# Shaping an antibody interface against a DUF433 protein

The target is a bacterial DUF433 domain-containing protein, and the sequence used here may represent one domain of it. The site spans helical segments rich in glutamate and the loops beside them, which present hydrophobic side chains and an arginine.

Target sequence: MAILDWSQCPAVESVPGRLGGAWVFRNTRMPVSAVFENLEAGASIEEIIEQFDITREQINAVLEFAARSLDPAHATKSSVDAHSV

The binder is an antibody Fv, numbered sequentially along each chain.

Starting design: VH: DVQLQESGPSLVKPSQTLSLTCSVTGDVRKIKALSWIRKFPGNRLEYMGYVSRKGRPYYNPSLKSRISITRDTSKNQYYLDLNSVTTEDTATYYCANAMKGYWGQGTLVTVSA VL: DIVLTQSPATLSVTPGNSVSLSCRASQSISVMYHWYQQKSHESPRLLIKFLDDRVSGIPSRFSGSGSGTDFTLSINSVETEDFGMYFCQQVYRLPFTFGGGTKLEIK

Here is the predicted structure of the unmutated complex.
């Protein structure tokens, strides 16, 4: 099972001793988890941008990072189905 | 600074529509989304919803069938309409920015026959 | 909806003493909560935002602390102007919700 290493996401940070070590968008107090919580509650991305004072770029960076992390932890370099014809 | 001010009737009859206006003055750019919040007798607060600077609304599901929040950009005004009111809608109504903690003065609306 | 439970409902204190007001959330809300003061016939006044960020102009005797689900507003050396209602609010998940309030009154 892959575990997300948020330190690899340039849009976020966790500062020891601040905010309980929460992962927040860089230079904000806005937890990354709030994006996922509100999407699950039915909020649109635009509602989240407007309410949480974060940019579409910040949300996209987190979503792109999460999407890439859903690939298997060991990326397969070859495909047995890659025959011509 | 930004200033928020509610206006509208103080008395509304049951089954009618409660309509309020929020006027924003000062640094209006600080209001990216305008929320309506009400305080019932007994000090219970309820978040009603918001409308964004671009006109996109969000409504608390508890009110969704009865509530409309809109804006007029040319007047820096925001509006609350609450349909089919009952005495249980008696409250002090505030316009606010909930995330930033800016609040208007509040206006008491009594729903009574 | 996220339920915030404030305790106690009323807190009686002699000016000069220190107090702590409690707020508990029905689920983790991370750091996304505010503390307000509200005096009679006034609008809420934001004291502490996002866990522990004291608003400019709020006296240093007010401080916020907590983790996940349990939050505290502390007032060191209560002054007479501090009496009134105190509310917590979560701003983590829509719809935002409020605690039922704690009345701080003179003992």
């Amino acid at each position: 099972m892959a575990i997300l290493d948020w330190s690899q996401c340039p849009a976020v940070e966790s500062v020891p001793g601040r905010l309980g070590g929460a992962w927040v968008f860089r230079n904000t107090r806005m937890p990354v988890s709030a994006v996922f919580e509100n999407l699950e509650a039915g909020a649109s991305i635009e509602e989240i941008i407007e309410q949480f004072d974060i940019t579409r770029e910040q949300i996209n960076a987190v979503l792109e990072f999460a999407a890439r992390s859903l690939d298997p932890a060991h990326a397969t370099k070859s495909s047995v189905d890659a025959h011509s014809v | 600074d930004v200033q928020l001010q509610e206006s509208g009737p103080s008395l509304v009859k049951p089954s009618q529509t409660l309509s309020l206006t929020c006027s924003v003055t000062g640094d209006v750019r600080k209001i990216k989304a305008l929320s309506w919040i009400r305080k019932f007798p007994g000090n219970r607060l309820e978040y009603m919803g918001y409308v964004s600077r671009k006109g996109r609304p969000y409504y608390n599901p508890s009110l969704k069938s009865r509530i409309s929040i809109t804006r007029d950009t040319s007047k820096n005004q925001y509006y609350l309409d609450l349909n089919s009111v009952t005495t249980e809608d008696t409250a002090t109504y505030y316009c606010a920015n909930a995330m930033k903690g800016y609040w208007g003065q509040g206006t008491l609306v009594t729903v009574s026959a | 909806d996220i339920v915030l439970t404030q305790s106690p409902a009323t807190l009686s204190v002699t000016p000069g003493n220190s107090v702590s007001l409690s707020c508990r959330a029905s689920q983790s809300i991370s750091v996304m909560y505010h503390w307000y003061q509200q005096k009679s016939h006034e609008s809420p006044r934001l004291l502490i935002k996002f866990l522990d960020d004291r608003v400019s102009g709020i006296p240093s005797r007010f401080s916020g602390s907590g983790s996940g689900t349990d939050f505290t507003l502390s007032i060191n050396s209560v002054e007479t102007e501090d009496f009134g209602m105190y509310f917590c609010q979560q701003v983590y998940r829509l719809p935002f919700t409020f605690g039922g309030g704690t009345k701080l009154e003179i003992k």

All structures and outcomes described here are computational predictions, untested by experiment. Each round mutates the baseline, meaning the best design so far, and is judged against it.

## The light-chain aromatics and the heavy-chain rim

Round 1 makes light-chain Phe50→Asn/Phe96→Val. Phe50 lies against target Arg29, and Phe96 against target Gln51 and Phe52. The pair is predicted to be damaging. Asn50 keeps only a backbone hydrogen bond to Arg29, while Val96 scarcely reaches Gln51, which also loses its contacts with heavy-chain Tyr47 and Tyr50. The smaller side chains probably leave the interface underfilled.

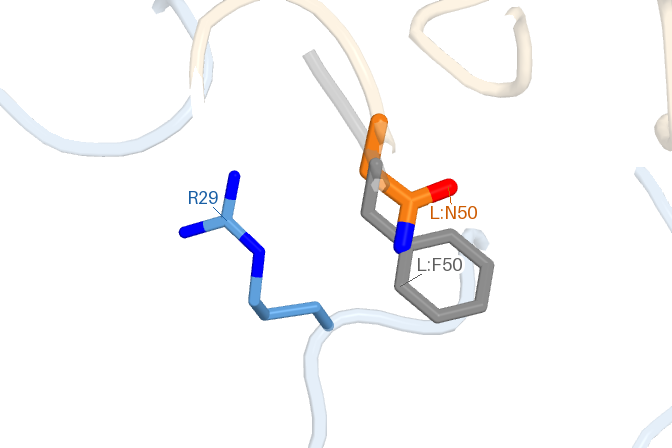
Light-chain Phe50→Asn beside target Arg29, with the old side chain in gray, the new one in orange and the target in blue. The close-ups each come from a single predicted structure, whose polar contacts are dashed; a bond that most other predictions lack is treated as absent in the text.

Round 2 combines heavy-chain Arg56→Tyr with light-chain Gln27→Asn. The arginine rests on target Glu46, and the glutamine grazes target Glu37. The result is a poorer predicted binder. Neither new residue holds a steady contact, and removing a positive charge beside an acidic surface is a plausible cost.

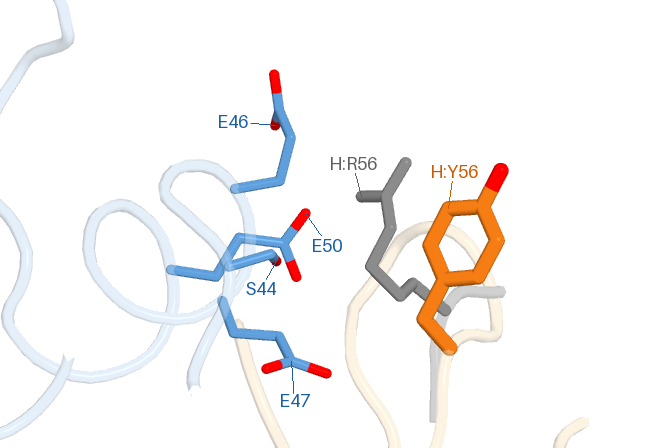
Heavy-chain Arg56→Tyr with target Ser44, Glu46, Glu47 and Glu50.

Round 3 tests light-chain Phe50→Pro/Tyr92→Phe/Phe96→His. Besides the phenylalanines of round 1, this replaces a tyrosine that covers target Ser33, Ala34 and Glu37 and hydrogen-bonds to Ser33. The combination is predicted to be severely damaging. The antibody can no longer be placed reliably on the target, so there are no contacts to show which mutation matters most.

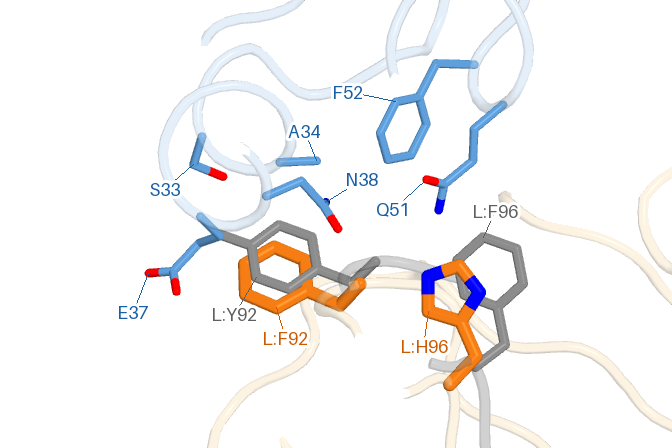
Light-chain Tyr92→Phe/Phe96→His with target Ser33, Ala34, Glu37, Asn38, Gln51 and Phe52.

In round 4, light-chain Phe50→Gln/Tyr92→Arg replaces the rings over target Arg29 and the helix bearing Ser33. This design is a much poorer predicted binder. Gln50 adds a hydrogen bond to the Arg29 backbone, and Arg92 forms a salt bridge with target Glu37 but no longer covers Ser33 and Ala34. The new polar contacts apparently cannot replace broad aromatic packing.

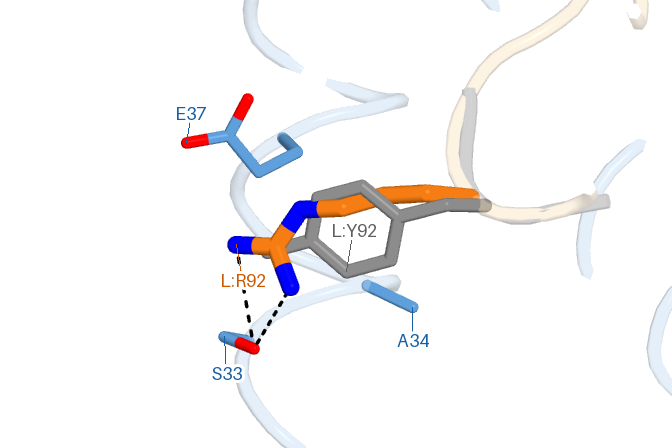
Light-chain Tyr92→Arg beside target Ser33, Ala34 and Glu37.

## CDR-H2 and the light-chain loops

Round 5 joins heavy-chain Lys54→Ser/Tyr58→Arg to light-chain Arg93→Lys. Lys54 pairs with target Glu46, Tyr58 only brushes target Glu47, and Arg93 bridges target Glu37 and Glu40 while touching Ala41. The set is predicted to be advantageous and becomes the baseline. Arg58 forms a salt bridge with Glu47, hydrogen-bonds to the backbone of target Gly42 and lies against Ala43. Ser54 bonds to target Glu50, and Lys93 keeps the Glu37 bridge. Arginine's reach and charge make position 58 the likeliest source of the gain, although it is not tested alone.

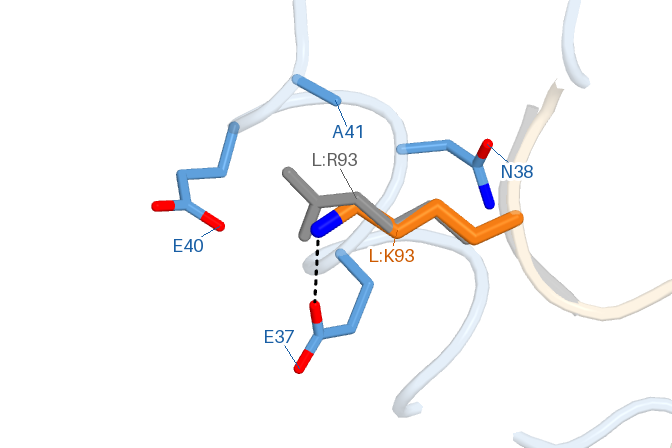
Light-chain Arg93→Lys with target Glu37, Asn38, Glu40 and Ala41.

Round 6 makes heavy-chain Arg58→Tyr, reverting the partner of target Glu47, and light-chain Val31→Ser, where valine touches target Leu19 and Pro31. Together they are predicted to be strongly damaging. Tyr58 finds no stable contact, and Ser31 retains only Leu19. This supports a role for the positive charge at heavy-chain 58, though the serine may share the cost.

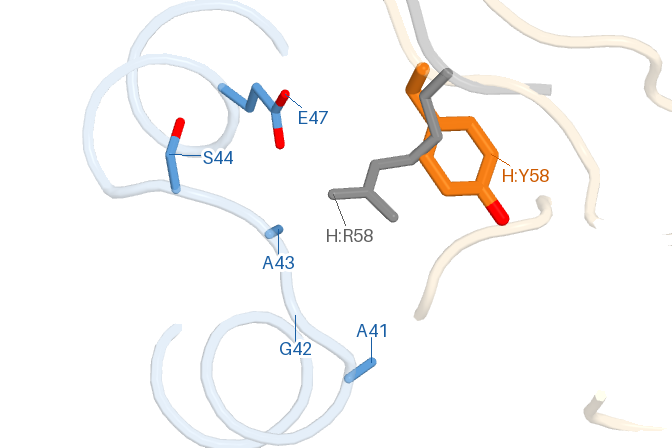
Heavy-chain Arg58→Tyr with target Gly42, Ala43, Ser44 and Glu47.

Round 7 pairs heavy-chain Ser52→Lys with light-chain Asp53→Glu. The serine hydrogen-bonds to target Glu50, and the aspartate forms a salt bridge with target Arg29. A much poorer predicted binder results. Glu53 preserves its bridge, but Lys52 merely lies against Glu50, and heavy-chain Arg58 loses its bond to target Gly42. The lysine may be too long to pair with a carboxylate that serine already reaches.

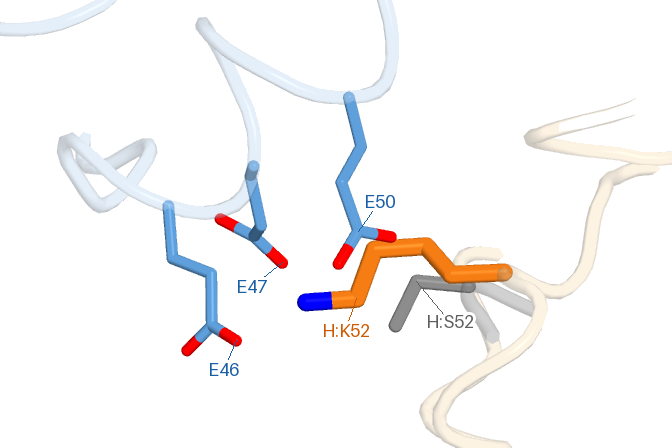
Heavy-chain Ser52→Lys with target Glu46, Glu47 and Glu50.

Round 8 introduces heavy-chain Lys32→Arg and light-chain Leu51→Pro/Tyr92→Ile. The original residues meet target Asp53, Leu19 and the Ser33 helix, respectively. The mutations are predicted to be highly damaging. Arg32 and Pro51 keep their partners, but Ile92 loses Ser33 and Glu37, and light-chain Phe50 loses its backbone bond to target Arg29. Both reduced helix coverage and distortion of the loop by proline could contribute.

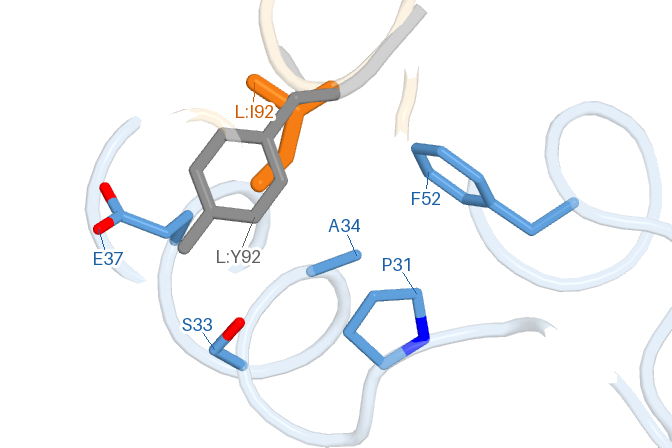
Light-chain Tyr92→Ile with target Pro31, Ser33, Ala34, Glu37 and Phe52.

Round 9 makes heavy-chain Tyr50→Phe/Arg58→Lys and light-chain Ser30→Ile. Both heavy-chain residues engage target Glu47, while Ser30 touches target Pro31. The changes are predicted to be tolerated, with no clear gain, and are not kept. Phe50 loses the hydrogen bond but still covers target Glu47 and Gln51, Lys58 keeps the salt bridge, and Ile30 stays on Pro31. Conserving the ring and the charge appears sufficient here.

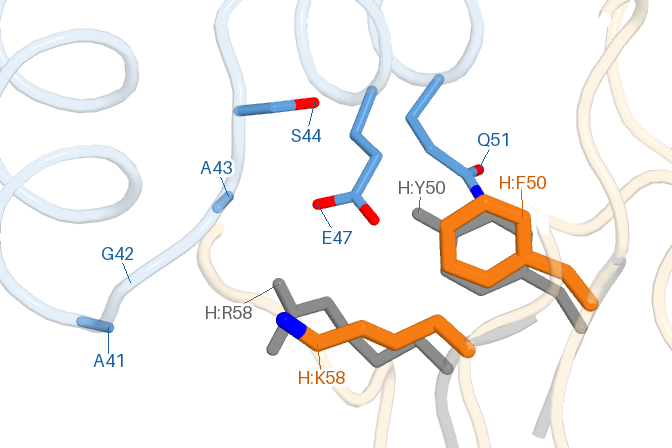
Heavy-chain Tyr50→Phe/Arg58→Lys with target Gly42, Ala43, Glu47 and Gln51.

## CDR-L1 and the surface around target Pro31

Round 10 tests light-chain Ser30→Val/Val31→Gly. Both original residues touch target Pro31, and Val31 also meets target Leu19. The design is a better predicted binder, and both mutations enter the baseline. Val30 sits on Pro31, Gly31 only skims Leu19, and heavy-chain Lys32 gains packing against target Asp53. The contacts do not clearly explain the gain; valine may suit the nonpolar proline ring while glycine lets the loop settle.

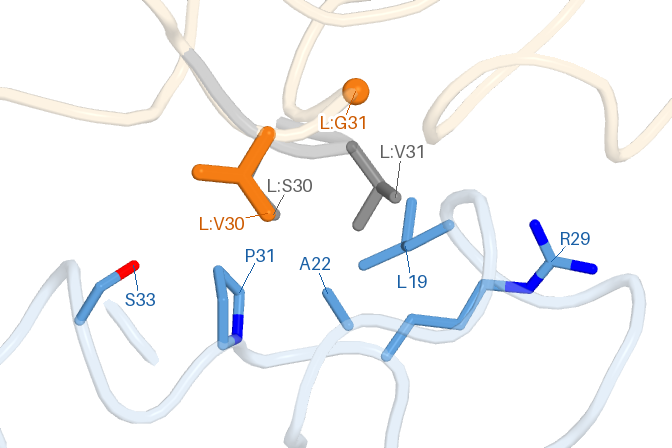
Light-chain Ser30→Val/Val31→Gly with target Leu19, Ala22, Arg29, Pro31 and Ser33.

Round 11 combines heavy-chain Arg56→Lys with light-chain Val30→Phe/Leu94→Tyr. Arg56 now hydrogen-bonds to target Ser44, Val30 touches Pro31, and Leu94 lies against target Gln51. The combination is predicted to be damaging. Lys56 switches to a salt bridge with target Glu47, and Phe30 spreads onto target Ala22 and Ser33. However, Tyr94 leaves Gln51 and heavy-chain Ser52 loses target Glu50, which suggests that the added bulk shifts the fit elsewhere.

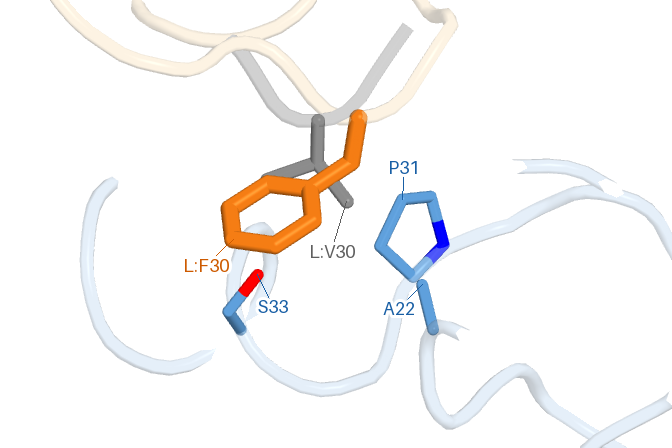
Light-chain Val30→Phe beside target Ala22, Pro31 and Ser33.

## CDR-L2, CDR-L3 and the surrounding contacts

In round 12, light-chain Asp53→Gly/Phe96→Tyr alters one residue resting on target Arg29 and another covering target Gln51 and Phe52. The variant is a far poorer predicted binder. Gly53 hardly reaches Arg29, while Tyr96 hydrogen-bonds to Gln51 but loses Phe52. Heavy-chain Ser52 again parts from target Glu50. The added hydroxyl may disturb a close nonpolar fit, although its effect cannot be separated from that of the glycine.

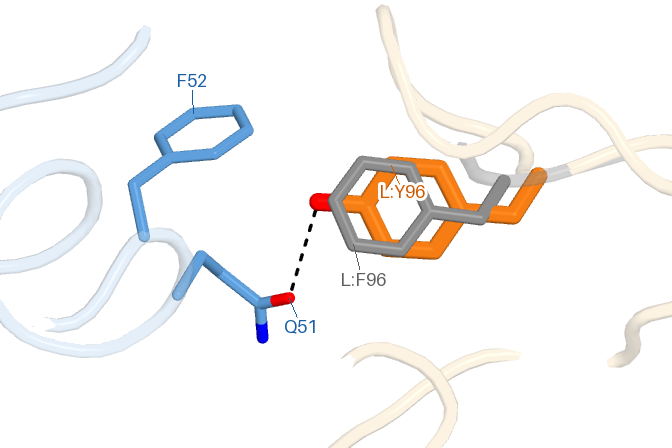
Light-chain Phe96→Tyr beside target Gln51 and Phe52.

Round 13 makes heavy-chain Lys100→Leu and light-chain Asp52→Leu, replacing the salt-bridge partners of target Asp53 and Arg29, respectively. The pair is predicted to be neutral, and the baseline stands. Both bridges vanish: Leu100 makes no steady contact, and Leu52 only grazes target Gly17. These bridges may contribute little overall, as often happens when water competes for charged groups.

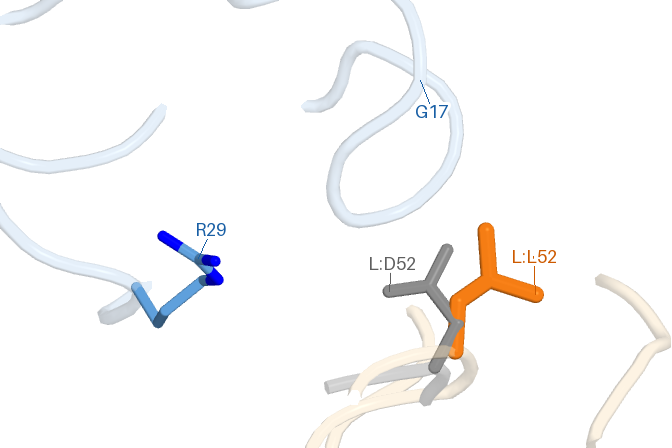
Light-chain Asp52→Leu with target Gly17 and Arg29.

Round 14 joins heavy-chain Ser54→Tyr to light-chain Val30→Ser/Leu94→Thr. Ser54 lightly touches target Glu50, Val30 meets target Pro31, and Leu94 contacts target Gln51 while bonding through its backbone to Asn38. The set is predicted to be strongly damaging. Tyr54 engages Glu50 and Ser30 adds a bond to target Ser33, but Thr94 loses both of leucine's interactions. Heavy-chain Tyr50 also loses its bond to target Glu47. Making the light-chain positions polar plausibly costs more than the new contacts return.

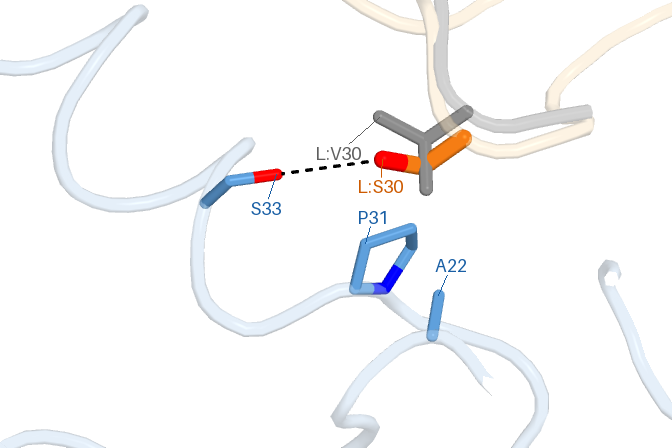
Light-chain Val30→Ser beside target Ala22, Pro31 and Ser33.

Round 15 tests light-chain Lys93→Pro/Leu94→Glu, replacing the lysine paired with target Glu37 and the leucine at target Asn38 and Gln51. This is a much poorer predicted binder, for which no dependable bound arrangement emerges. Proline may reshape the loop, and the shift toward negative charge probably suits the acidic site badly.

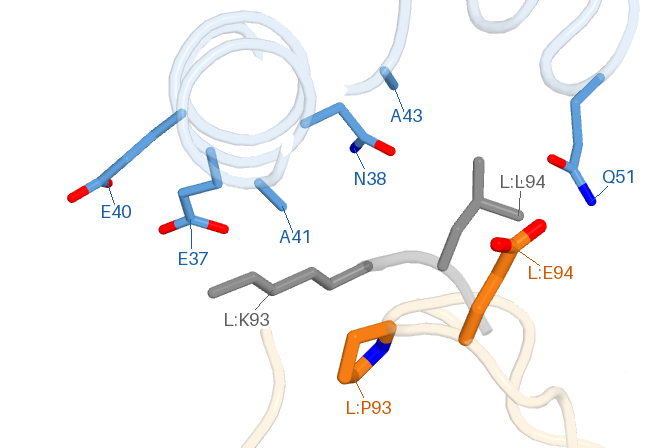
Light-chain Lys93→Pro/Leu94→Glu with target Glu37, Asn38, Glu40 and Gln51.

Round 16 makes light-chain Phe50→Leu/Leu94→Ile. Phe50 covers target Arg29 and Met30, and Leu94 meets target Asn38 and Gln51. The mutations are predicted to be tolerated, leaving the baseline unchanged. Leu50 keeps the Arg29 contacts without Met30, Ile94 keeps both partners, and light-chain Gln27 and Tyr92 gain hydrogen bonds to target Glu37. Hydrophobic bulk seems to matter more than exact identity at these positions.

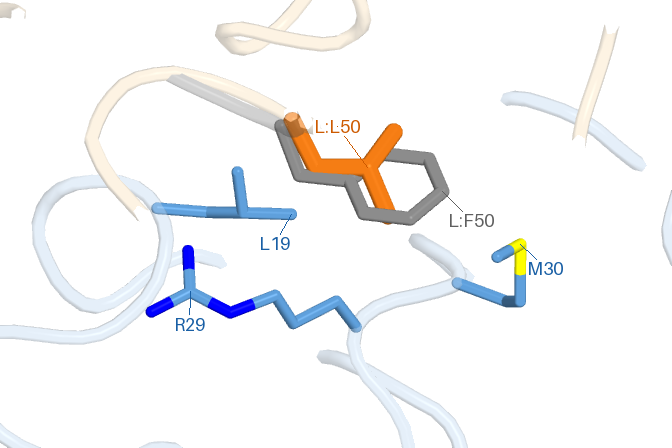
Light-chain Phe50→Leu with target Leu19, Arg29 and Met30.

## The contacts at target Glu47 and Arg29

Round 17 combines heavy-chain Tyr50→Arg with light-chain Asp53→Asn/Val91→Ile. Tyr50 lies across target Glu47 and Gln51, Asp53 rests on target Arg29, and Val91 brushes target Phe52. The combination is predicted to be severely damaging. Arg50 exchanges ring packing for a salt bridge to Glu47 and a hydrogen bond to Gln51. Asn53 largely withdraws from Arg29, and Ile91 remains marginal. Lost packing on both chains probably outweighs the added charge pair.

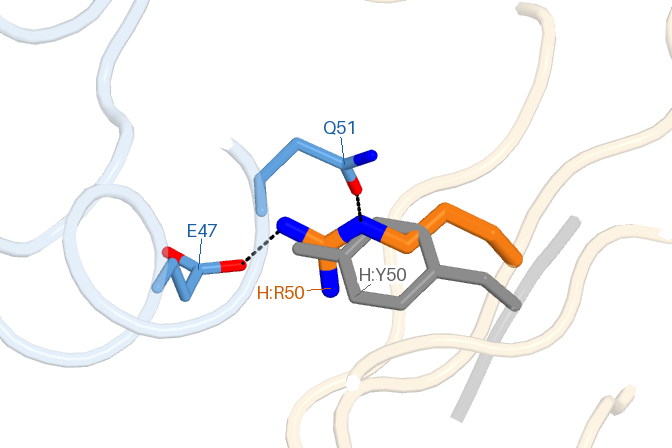
Heavy-chain Tyr50→Arg beside target Glu47 and Gln51.

Round 18 makes heavy-chain Tyr50→Arg/Arg56→Lys and light-chain Asp53→Gly, changing the ring over target Glu47 and Gln51 and the partners of target Ser44 and Arg29. The design is a far poorer predicted binder. Arg50 makes the same polar contacts as before, Lys56 trades Ser44 for packing against Glu47, and Gly53 has no stable contact. Lost packing is again a likely cause, but both rounds alter heavy-chain 50 and light-chain 53 together, so their shares remain unresolved.

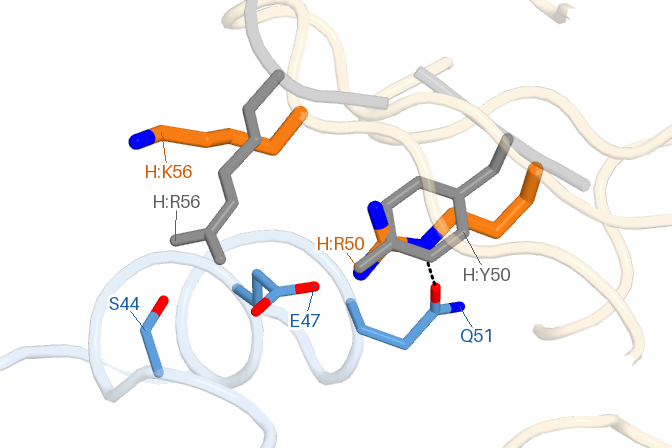
Heavy-chain Tyr50→Arg/Arg56→Lys with target Ser44, Glu47 and Gln51.

## The interface as a whole

The best design carries heavy-chain Lys54→Ser/Tyr58→Arg and light-chain Ser30→Val/Val31→Gly/Arg93→Lys, from rounds 5 and 10. It is a far better predicted binder than the starting antibody, and its interface is modelled with confidence.

Final design: VH: DVQLQESGPSLVKPSQTLSLTCSVTGDVRKIKALSWIRKFPGNRLEYMGYVSRSGRPRYNPSLKSRISITRDTSKNQYYLDLNSVTTEDTATYYCANAMKGYWGQGTLVTVSA VL: DIVLTQSPATLSVTPGNSVSLSCRASQSIVGMYHWYQQKSHESPRLLIKFLDDRVSGIPSRFSGSGSGTDFTLSINSVETEDFGMYFCQQVYKLPFTFGGGTKLEIK

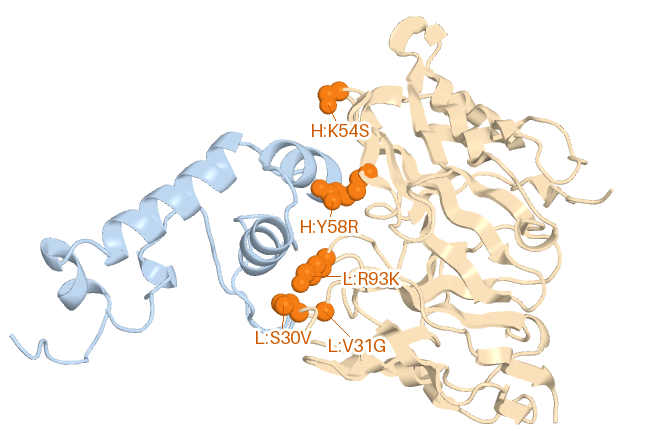
The final complex, with the target in pale blue, the binder in pale orange and the side chains that differ from the start as orange spheres.

Because every round changes several residues, preferences at single positions are inferences. On the heavy chain, the predictions favor a positive side chain at 58 facing target Glu47, an aromatic ring at 50 across target Glu47 and Gln51, and a small hydrogen-bonding residue at 52 for target Glu50. They also favor keeping arginine at 56.

On the light chain, they favor Tyr92 over the helix bearing target Ser33, and Phe96 against target Gln51 and Phe52. Around these, the preferred light-chain residues are leucine or isoleucine at 94, phenylalanine or leucine at 50, aspartate at 53, a positive residue at 93, and valine at 30 followed by glycine. The salt bridges from heavy-chain Lys100 and light-chain Asp52 appear dispensable.

The predictions disfavor new prolines in the light-chain contact loops, added negative charge in CDR-L3, and small or charged replacements for the central aromatic rings. Although the site is acidic, added positive charge appears to help where it fills a poorly used position and leaves the existing packing and hydrogen bonds largely intact.